The binder covers two parts of the Cu-Zn superoxide dismutase of Cylindrobasidium torrendii FP15055 ss-10: a largely hydrophobic N-terminal helix, and a patch of loops and strand where nonpolar side chains lie among acidic ones. The binder is a 63-residue miniprotein that presents two helices to this surface. All structures and outcomes described here are computed, and none has been measured.

Target sequence: MMMMSKSSIVFAVGLVASAVSASSMKSRTDTEPRTAIVVLDHISPSSNVSGTVWFSQACADSPVQISGHIEGLAPNSPHGAHVHQLGNLTAGCASSGGHFNPFNQTHGAPSDEVRHVGDMGNLVADEGGVIEFELEDVWMSLYESDTSILGRTLVLHGGQDDLGKGGNQTSLENGNSGDRIACGIVGFA

Starting binder: MDENINEEDYREIEAIMVALYREIRAMLRAGLSQTPEGMAAIQALMRLYYRYARPRDAYRARQ

Computed backbone of the complex, before any changes:
């Protein structure tokens, strides 16, 4: 039985409070908001996908807010999305490498405790073939070097991400998400 | 009860989630992700963060 009791909330706050020392934000660089943009400008020849994705982070100690508008997809279709390690698009999306995975974890859903930093789960197109979405991410950063997504590639896949639950090795590597149908570099906006 | 929290519970959950996230980022800045024990601690806090996000998001959707 999964219940959020008052006792559970109090214990969780107590535990966090005793383990956490409130530290002030660092100087101007850690407190200034940051925004990054991806223009999906590298597109598979078999695809008519276009769109933009925005990343915003209020300060180094805030989660990243991700939003976007993407169109040209099959109606009602789920699509795996991930930040890949490299900003190398010399061979289109294929040269961007694997999922951004600085901590050597297996692939998972964004809400899983074991996941790639780059894992974004599925973005789902509506009946008009349009993805409109908002996400919050706790691993990605526009500030920290180990989890920084700046200069890397956002890739949208043609298939559904199985979220690491497909039962084979490729599920643990990339979620069996299929072809890379569109991608773009994560750059400062 | 479950995902039908009231406004008072919602405010408490938001405060917990802010504290959890700040601790997670502090642990990452301290390099704790570079040991198996530190990474496990970070991952445990991430799991708690997401357990609280579910009722928070349900409350927001009802507003």
């Amino acid at each position: 039985m999964m219940m959020m009791s008052k006792s559970s909330i109090v214990f969780a706050v107590g535990l966090v409070a005793s383990a956490v020392s409130a530290s002030s934000m660092k100087s101007r660089t850690d407190t200034e908001p940051r925004t990054a943009i991806v223009v999906l400008d590298h597109i598979s020849p078999s695809s008519n996908v276009s769109g933009t994705v925005w990343f915003s982070q209020a300060c180094a100690d805030s989660p990243v807010q991700i939003s976007g508008h993407i169109e040209g997809l099959a109606p009602n279709s789920p699509h795996g999305a991930h930040v890949h390690q490299l900003g190398n698009l010399t061979a289109g999306c294929a040269s961007s490498g694997g999922h951004f995975n600085p901590f050597n974890q297996t692939h998972g859903a964004p809400s899983d405790e074991v996941r790639h930093v780059g894992d974004m789960g599925n973005l789902v197109a509506d009946e008009g073939g349009v993805i409109e979405f908002e996400l919050e991410d706790v691993w990605m950063s526009l500030y920290e070097s180990d989890t920084s997504i700046l200069g890397r590639t956002l890739v949208l896949h043609g298939g559904q991400d199985d979220l690491g639950k497909g039962g084979n090795q490729t599920s643990l590597e990339n979620g069996n998400s299929g072809d890379r149908i569109a991608c773009g570099i994560v750059g400062f906006a | 009860m479950d995902e039908n929290i009231n406004e008072e519970d919602y405010r408490e959950i938001e405060a917990i989630m802010v504290a959890l996230y700040r601790e997670i980022r502090a642990m990452l800045r301290a390099g704790l992700s570079q040991t198996p024990e530190g990474m496990a601690a970070i991952q445990a806090l991430m799991r708690l963060y997401y357990r609280y996000a579910r009722p928070r998001d349900a409350y927001r959707a009802r507003q």

Each design makes one substitution in the reference, which is the best binder so far and initially the starting sequence.

## Design 1: position 43

Q to Y at position 43, in the second helix, is predicted to weaken binding greatly. The glutamine hydrogen-bonds to target Q105 and the backbone of target E113. Tyrosine touches both residues and target W139 but makes neither bond, suggesting that added bulk cannot replace the amide's polar contacts.

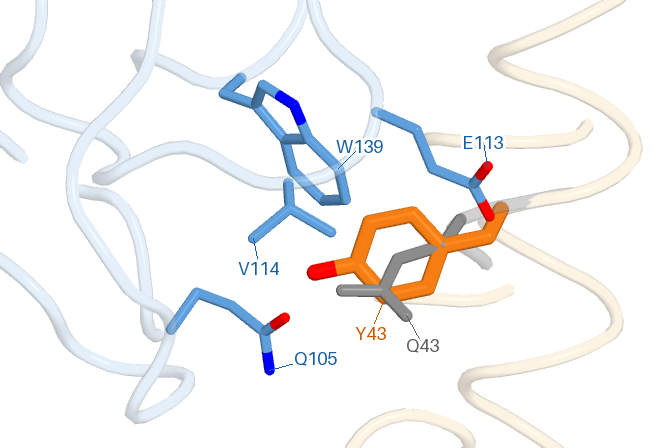
Q to Y at position 43 near target Q105, E113 and W139, with the old side chain gray, the new one orange and target residues blue. Throughout, dashed lines are the polar contacts of just the one model drawn; the discussion ignores those that don't recur across predictions.

## Design 2: position 42

A large loss of binding is predicted for I to R at position 42, in the second helix. Both side chains reach target W139, but with arginine present, binder M39 loses target F103 and W139. A long, charged residue probably disrupts this hydrophobic cluster.

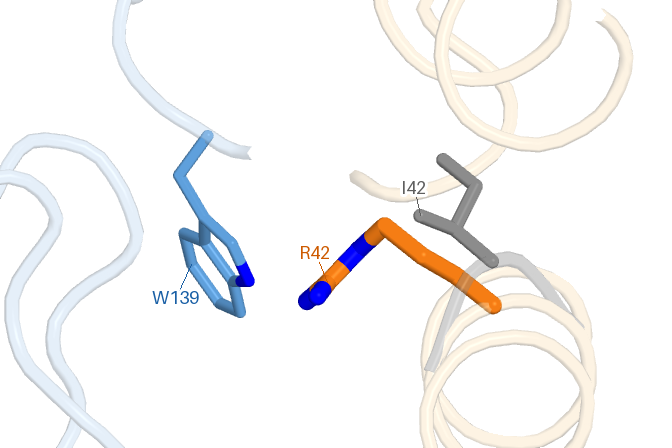
I to R at position 42, beside target W139.

## Design 3: position 9

D to E at position 9, in the first helix, is predicted to strengthen binding, and this design becomes the reference. Aspartate forms a salt bridge with target K6, whereas glutamate has no lasting partner on the target. The contacts do not explain the gain, though glutamate's greater helix propensity may contribute.

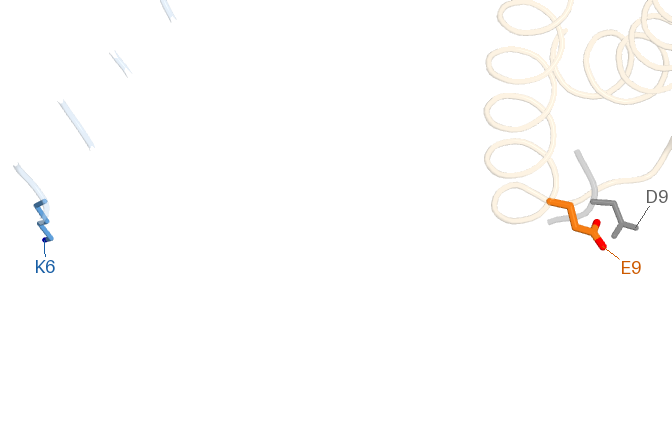
D to E at position 9, with target K6.

## Design 4: position 43

Predicted binding weakens with Q to N at position 43. The shorter amide hydrogen-bonds to target E113 but no longer reaches target Q105 or W139, and binder R47 and Y50 each lose a contact. Glutamine's length appears to matter along with its polarity.

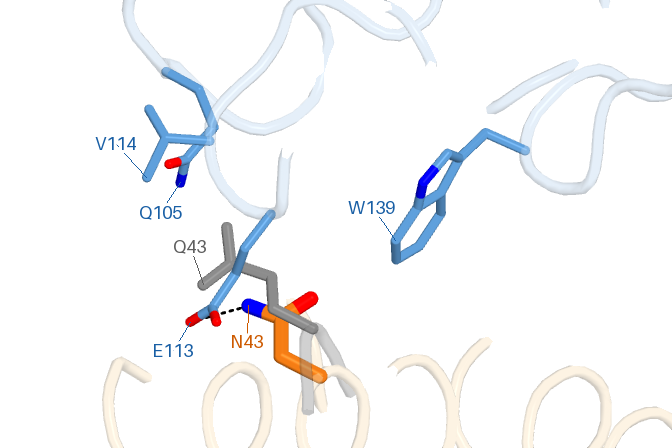
Q to N at position 43, among target Q105, E113 and W139.

## Design 5: position 18

V to A at position 18 leaves predicted binding essentially unchanged, and the reference stands. Neither side chain makes a persistent target contact, which probably explains the tolerance at this first-helix site.

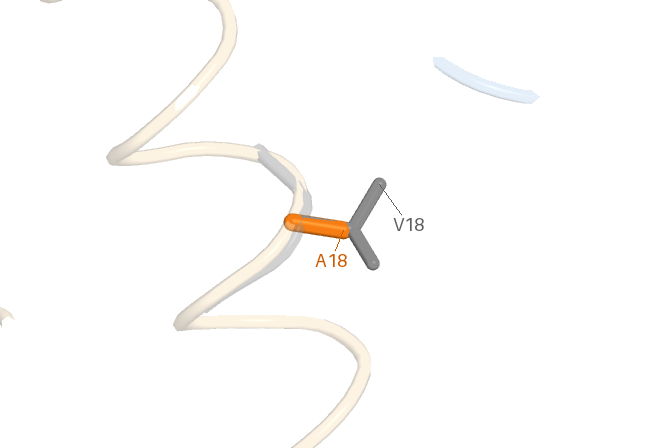
V to A at position 18, with the old binder overlaid on the new pose and no target residue near enough to draw.

## Design 6: position 25

R to W at position 25 is predicted to weaken binding severely. From the first helix, arginine lies against target D61 and hydrogen-bonds to target T147 and the backbone of target W139. The tryptophan variant cannot be placed reliably on the target, so its contacts are unknown. A rigid indole is presumably a poor substitute for a flexible side chain with several hydrogen-bond donors.

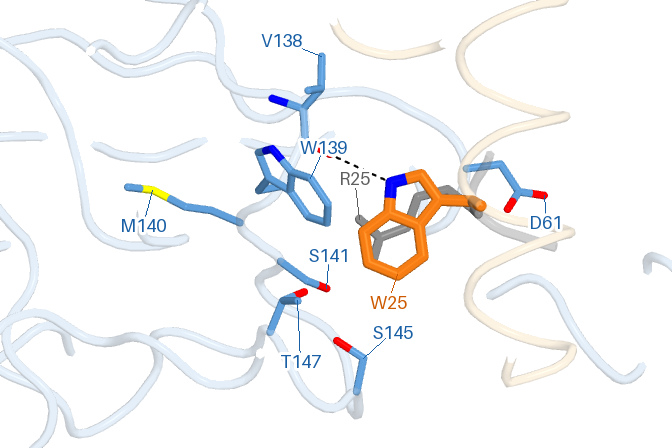
R to W at position 25, with target residues including D61, W139 and T147.

## Design 7: position 53

Stronger binding is predicted for A to K at position 53, which is carried forward. Alanine makes no stable target contact, while lysine extends from the second helix to target E136. Placing a positive charge by this acidic strand residue is the likely benefit. Binder E23 also gains contact with target A19.

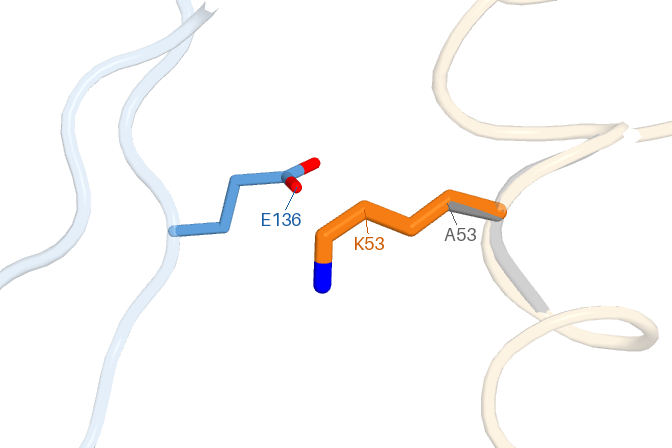
A to K at position 53 beside target E136, with the old binder overlaid on the new pose.

## Design 8: position 43

Q to L at position 43 is predicted to weaken binding. Leucine rests against target E113 and W139 but cannot hydrogen-bond to target Q105. Tyrosine, asparagine and leucine all lose this bond, which may be their shared drawback.

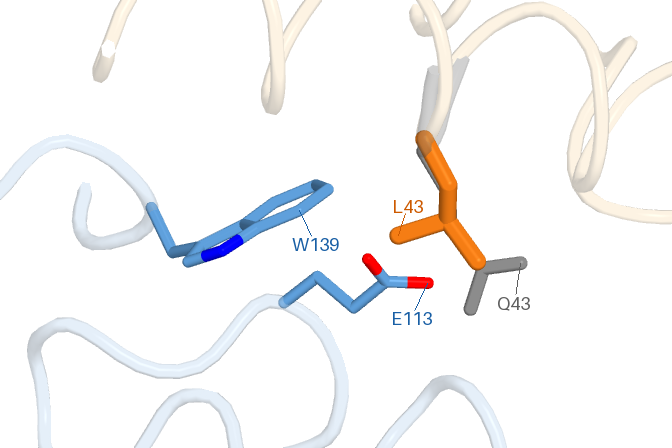
Q to L at position 43 near target E113 and W139, with the old binder overlaid on the new pose.

## Design 9: position 23

E to K at position 23 has little predicted effect on binding and is not retained. Glutamate, in the first helix, touches target V16, A19 and V20 and hydrogen-bonds to the V20 backbone. Lysine keeps none of these contacts, so they seem dispensable.

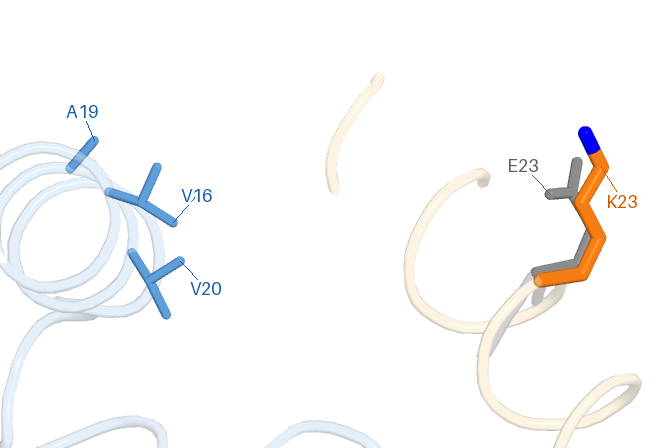
E to K at position 23, facing target V16, A19 and V20.

## Design 10: position 21

Predicted binding holds steady with Y to T at position 21, in the first helix, and the reference stays. Threonine preserves tyrosine's contacts with target S62, P63 and V138, but loses target D61 and a hydrogen bond to the V138 backbone. Binder I24 and R25 gain contacts with target V138, perhaps compensating for the missing ring.

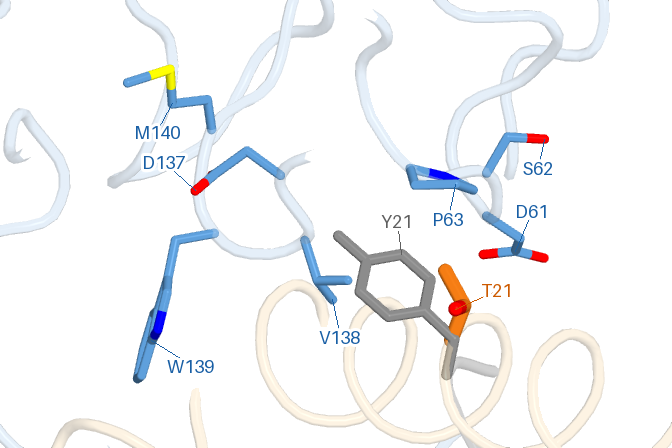
Y to T at position 21, among target D61, S62, P63 and V138.

## Design 11: position 56

R to Y at position 56, late in the second helix, is predicted to weaken binding. The salt bridge to target E136 disappears, and tyrosine finds no steady replacement. The binder also shifts, with R22 and R25 losing contact with target D61. The charge pair may therefore help hold the binder in position.

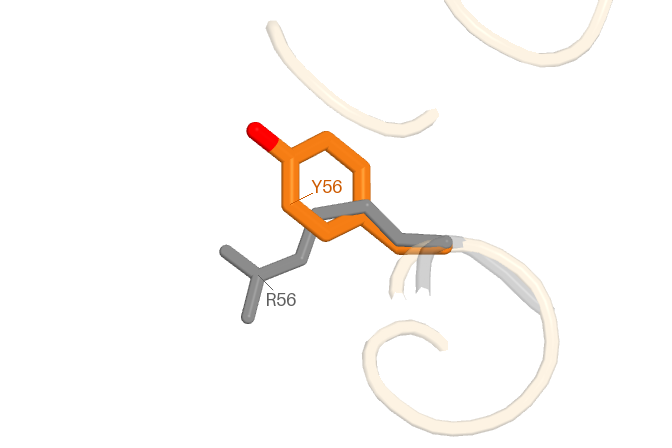
R to Y at position 56, with the old binder overlaid on the new pose and no target residue within drawing range.

## Design 12: position 50

Y to L at position 50, in the second helix, is predicted to strengthen binding and gives a new reference. Tyrosine touches target S111 and V138 and hydrogen-bonds to the backbone of target P110. Leucine gives up that bond and sits against target E113 and V138, while binder R25 gains hydrogen bonds to the backbone of target V138 and M140. The smaller aliphatic side chain may let the binder settle better against this loop.

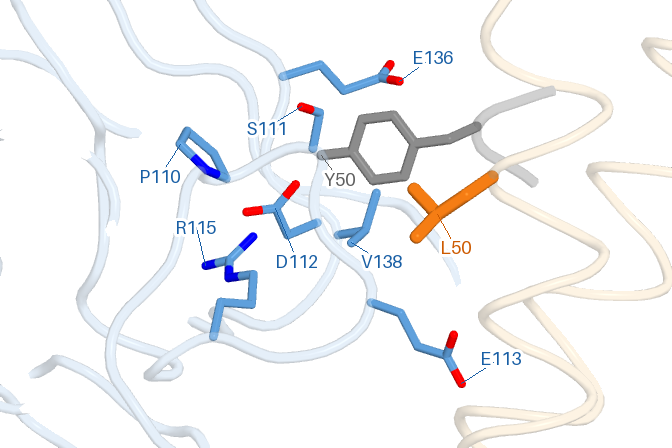
Y to L at position 50, with target P110, S111, E113 and V138.

## Design 13: position 51

No appreciable change in binding is predicted for R to E at position 51, which is not kept. Arginine only grazes target M2, and glutamate only grazes target M4. This second-helix site seems too peripheral for its charge to matter.

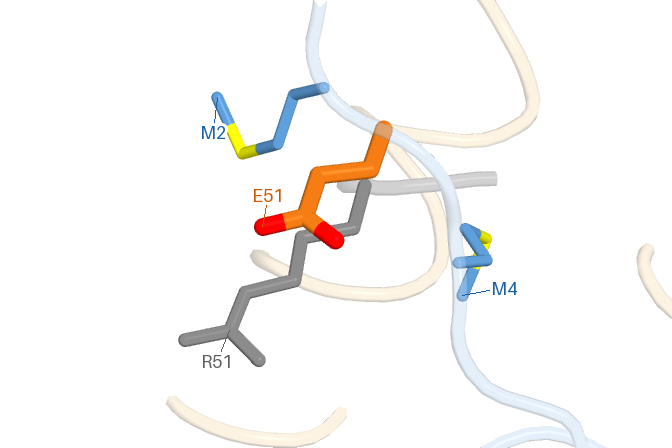
R to E at position 51, near target M2 and M4.

## Design 14: position 21

With Y to W at position 21, binding is predicted to weaken. Tryptophan retains target P63 and V138 but loses D61, S62 and the hydrogen bond to the V138 backbone. Binder L50 also parts from target V138. Since threonine lacks the same bond without penalty, the indole's bulk is the likelier problem.

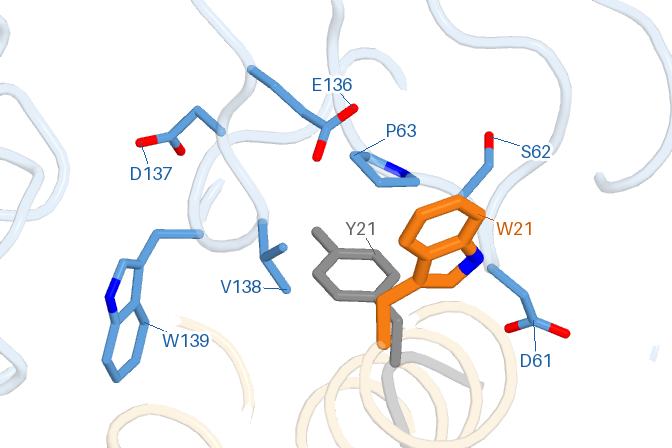
Y to W at position 21, among target D61, S62, P63 and V138.

## Design 15: position 39

M to K at position 39, in the second helix, is predicted to be roughly neutral for binding and is not adopted. Methionine contacts target F103 and W139. Lysine keeps F103 and hydrogen-bonds to the backbone of target P102, while binder L28 picks up W139. These gains may offset the contacts lost here and along the helix.

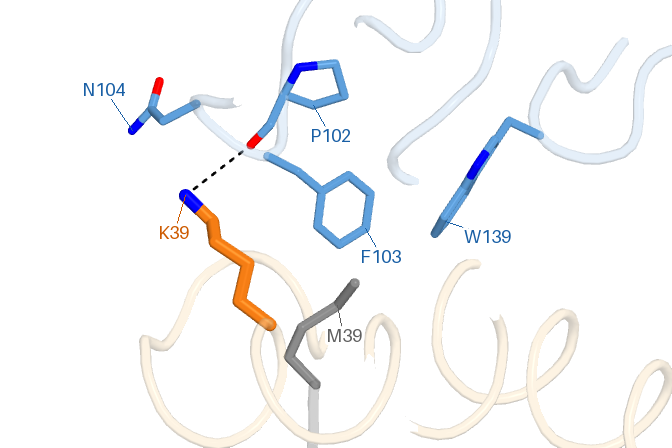
M to K at position 39, beside target P102, F103 and W139.

## Design 16: position 12

E to Y at position 12, in the first helix, makes little difference to predicted binding, so glutamate stays. It only brushes target K6 and I9, whereas tyrosine lies against I9. Any benefit may be cancelled by binder M39 losing target W139.

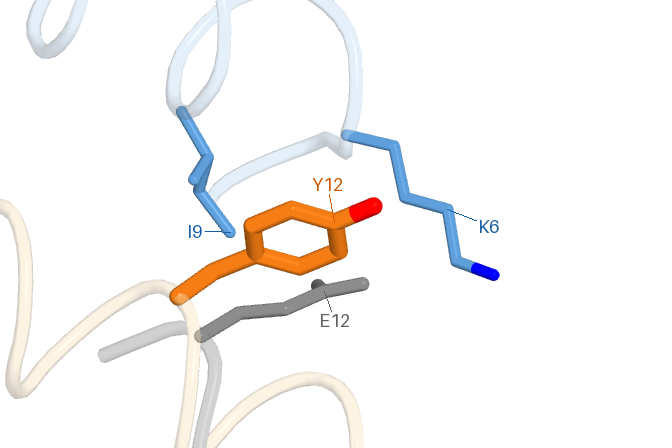
E to Y at position 12, near target K6 and I9.

## Design 17: position 26

Binding is predicted to stay about the same after A to S at position 26, and the reference is unchanged. Both small side chains make only marginal contact from the first helix with target S23, and the added hydroxyl gains no bond to the target.

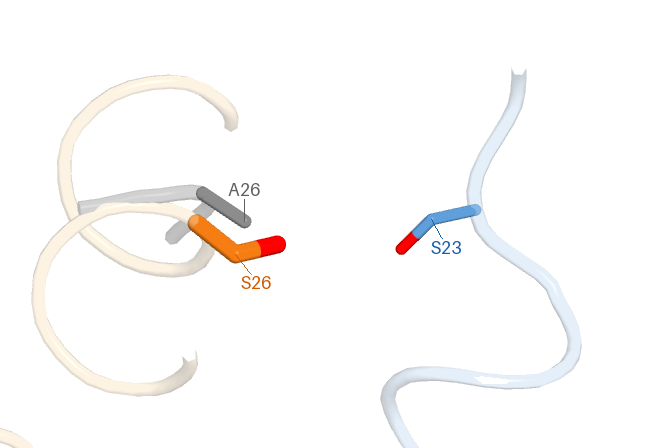
A to S at position 26, beside target S23.

## What the predictions favor

The best binder is design 12, which combines D to E at position 9, A to K at position 53 and Y to L at position 50. It has a confidently modelled interface and is predicted to bind far more strongly than the starting binder.

Final binder: MDENINEEEYREIEAIMVALYREIRAMLRAGLSQTPEGMAAIQALMRLYLRYKRPRDAYRARQ

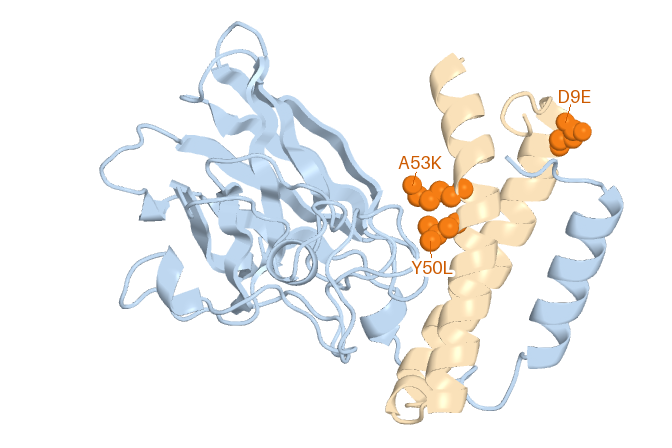
The final complex, with the target pale blue, the binder pale orange and the side chains that differ from the start as orange spheres.

The predictions favor nonpolar side chains around target V138 and W139, supplied by binder I42, M46 and L50. Binder I16 and L20 cover the target's N-terminal helix, although positions 16, 20 and 46 are untested. Around this core, the favored residues are arginine at 25, to hydrogen-bond with the backbone of target V138 to M140, and K53 and R56, to pair with target E136. Glutamine outperforms every alternative tried at 43, though its contacts do not persist in the final model. Glutamate is preferred to aspartate at 9, and position 21 accepts tyrosine or threonine.

The changes to avoid are arginine at 42, tryptophan at 21 or 25, and tyrosine at 43 or 56. Positions 12, 18, 23, 26, 39 and 51 each tolerate the one substitution tried, without a predicted gain in binding.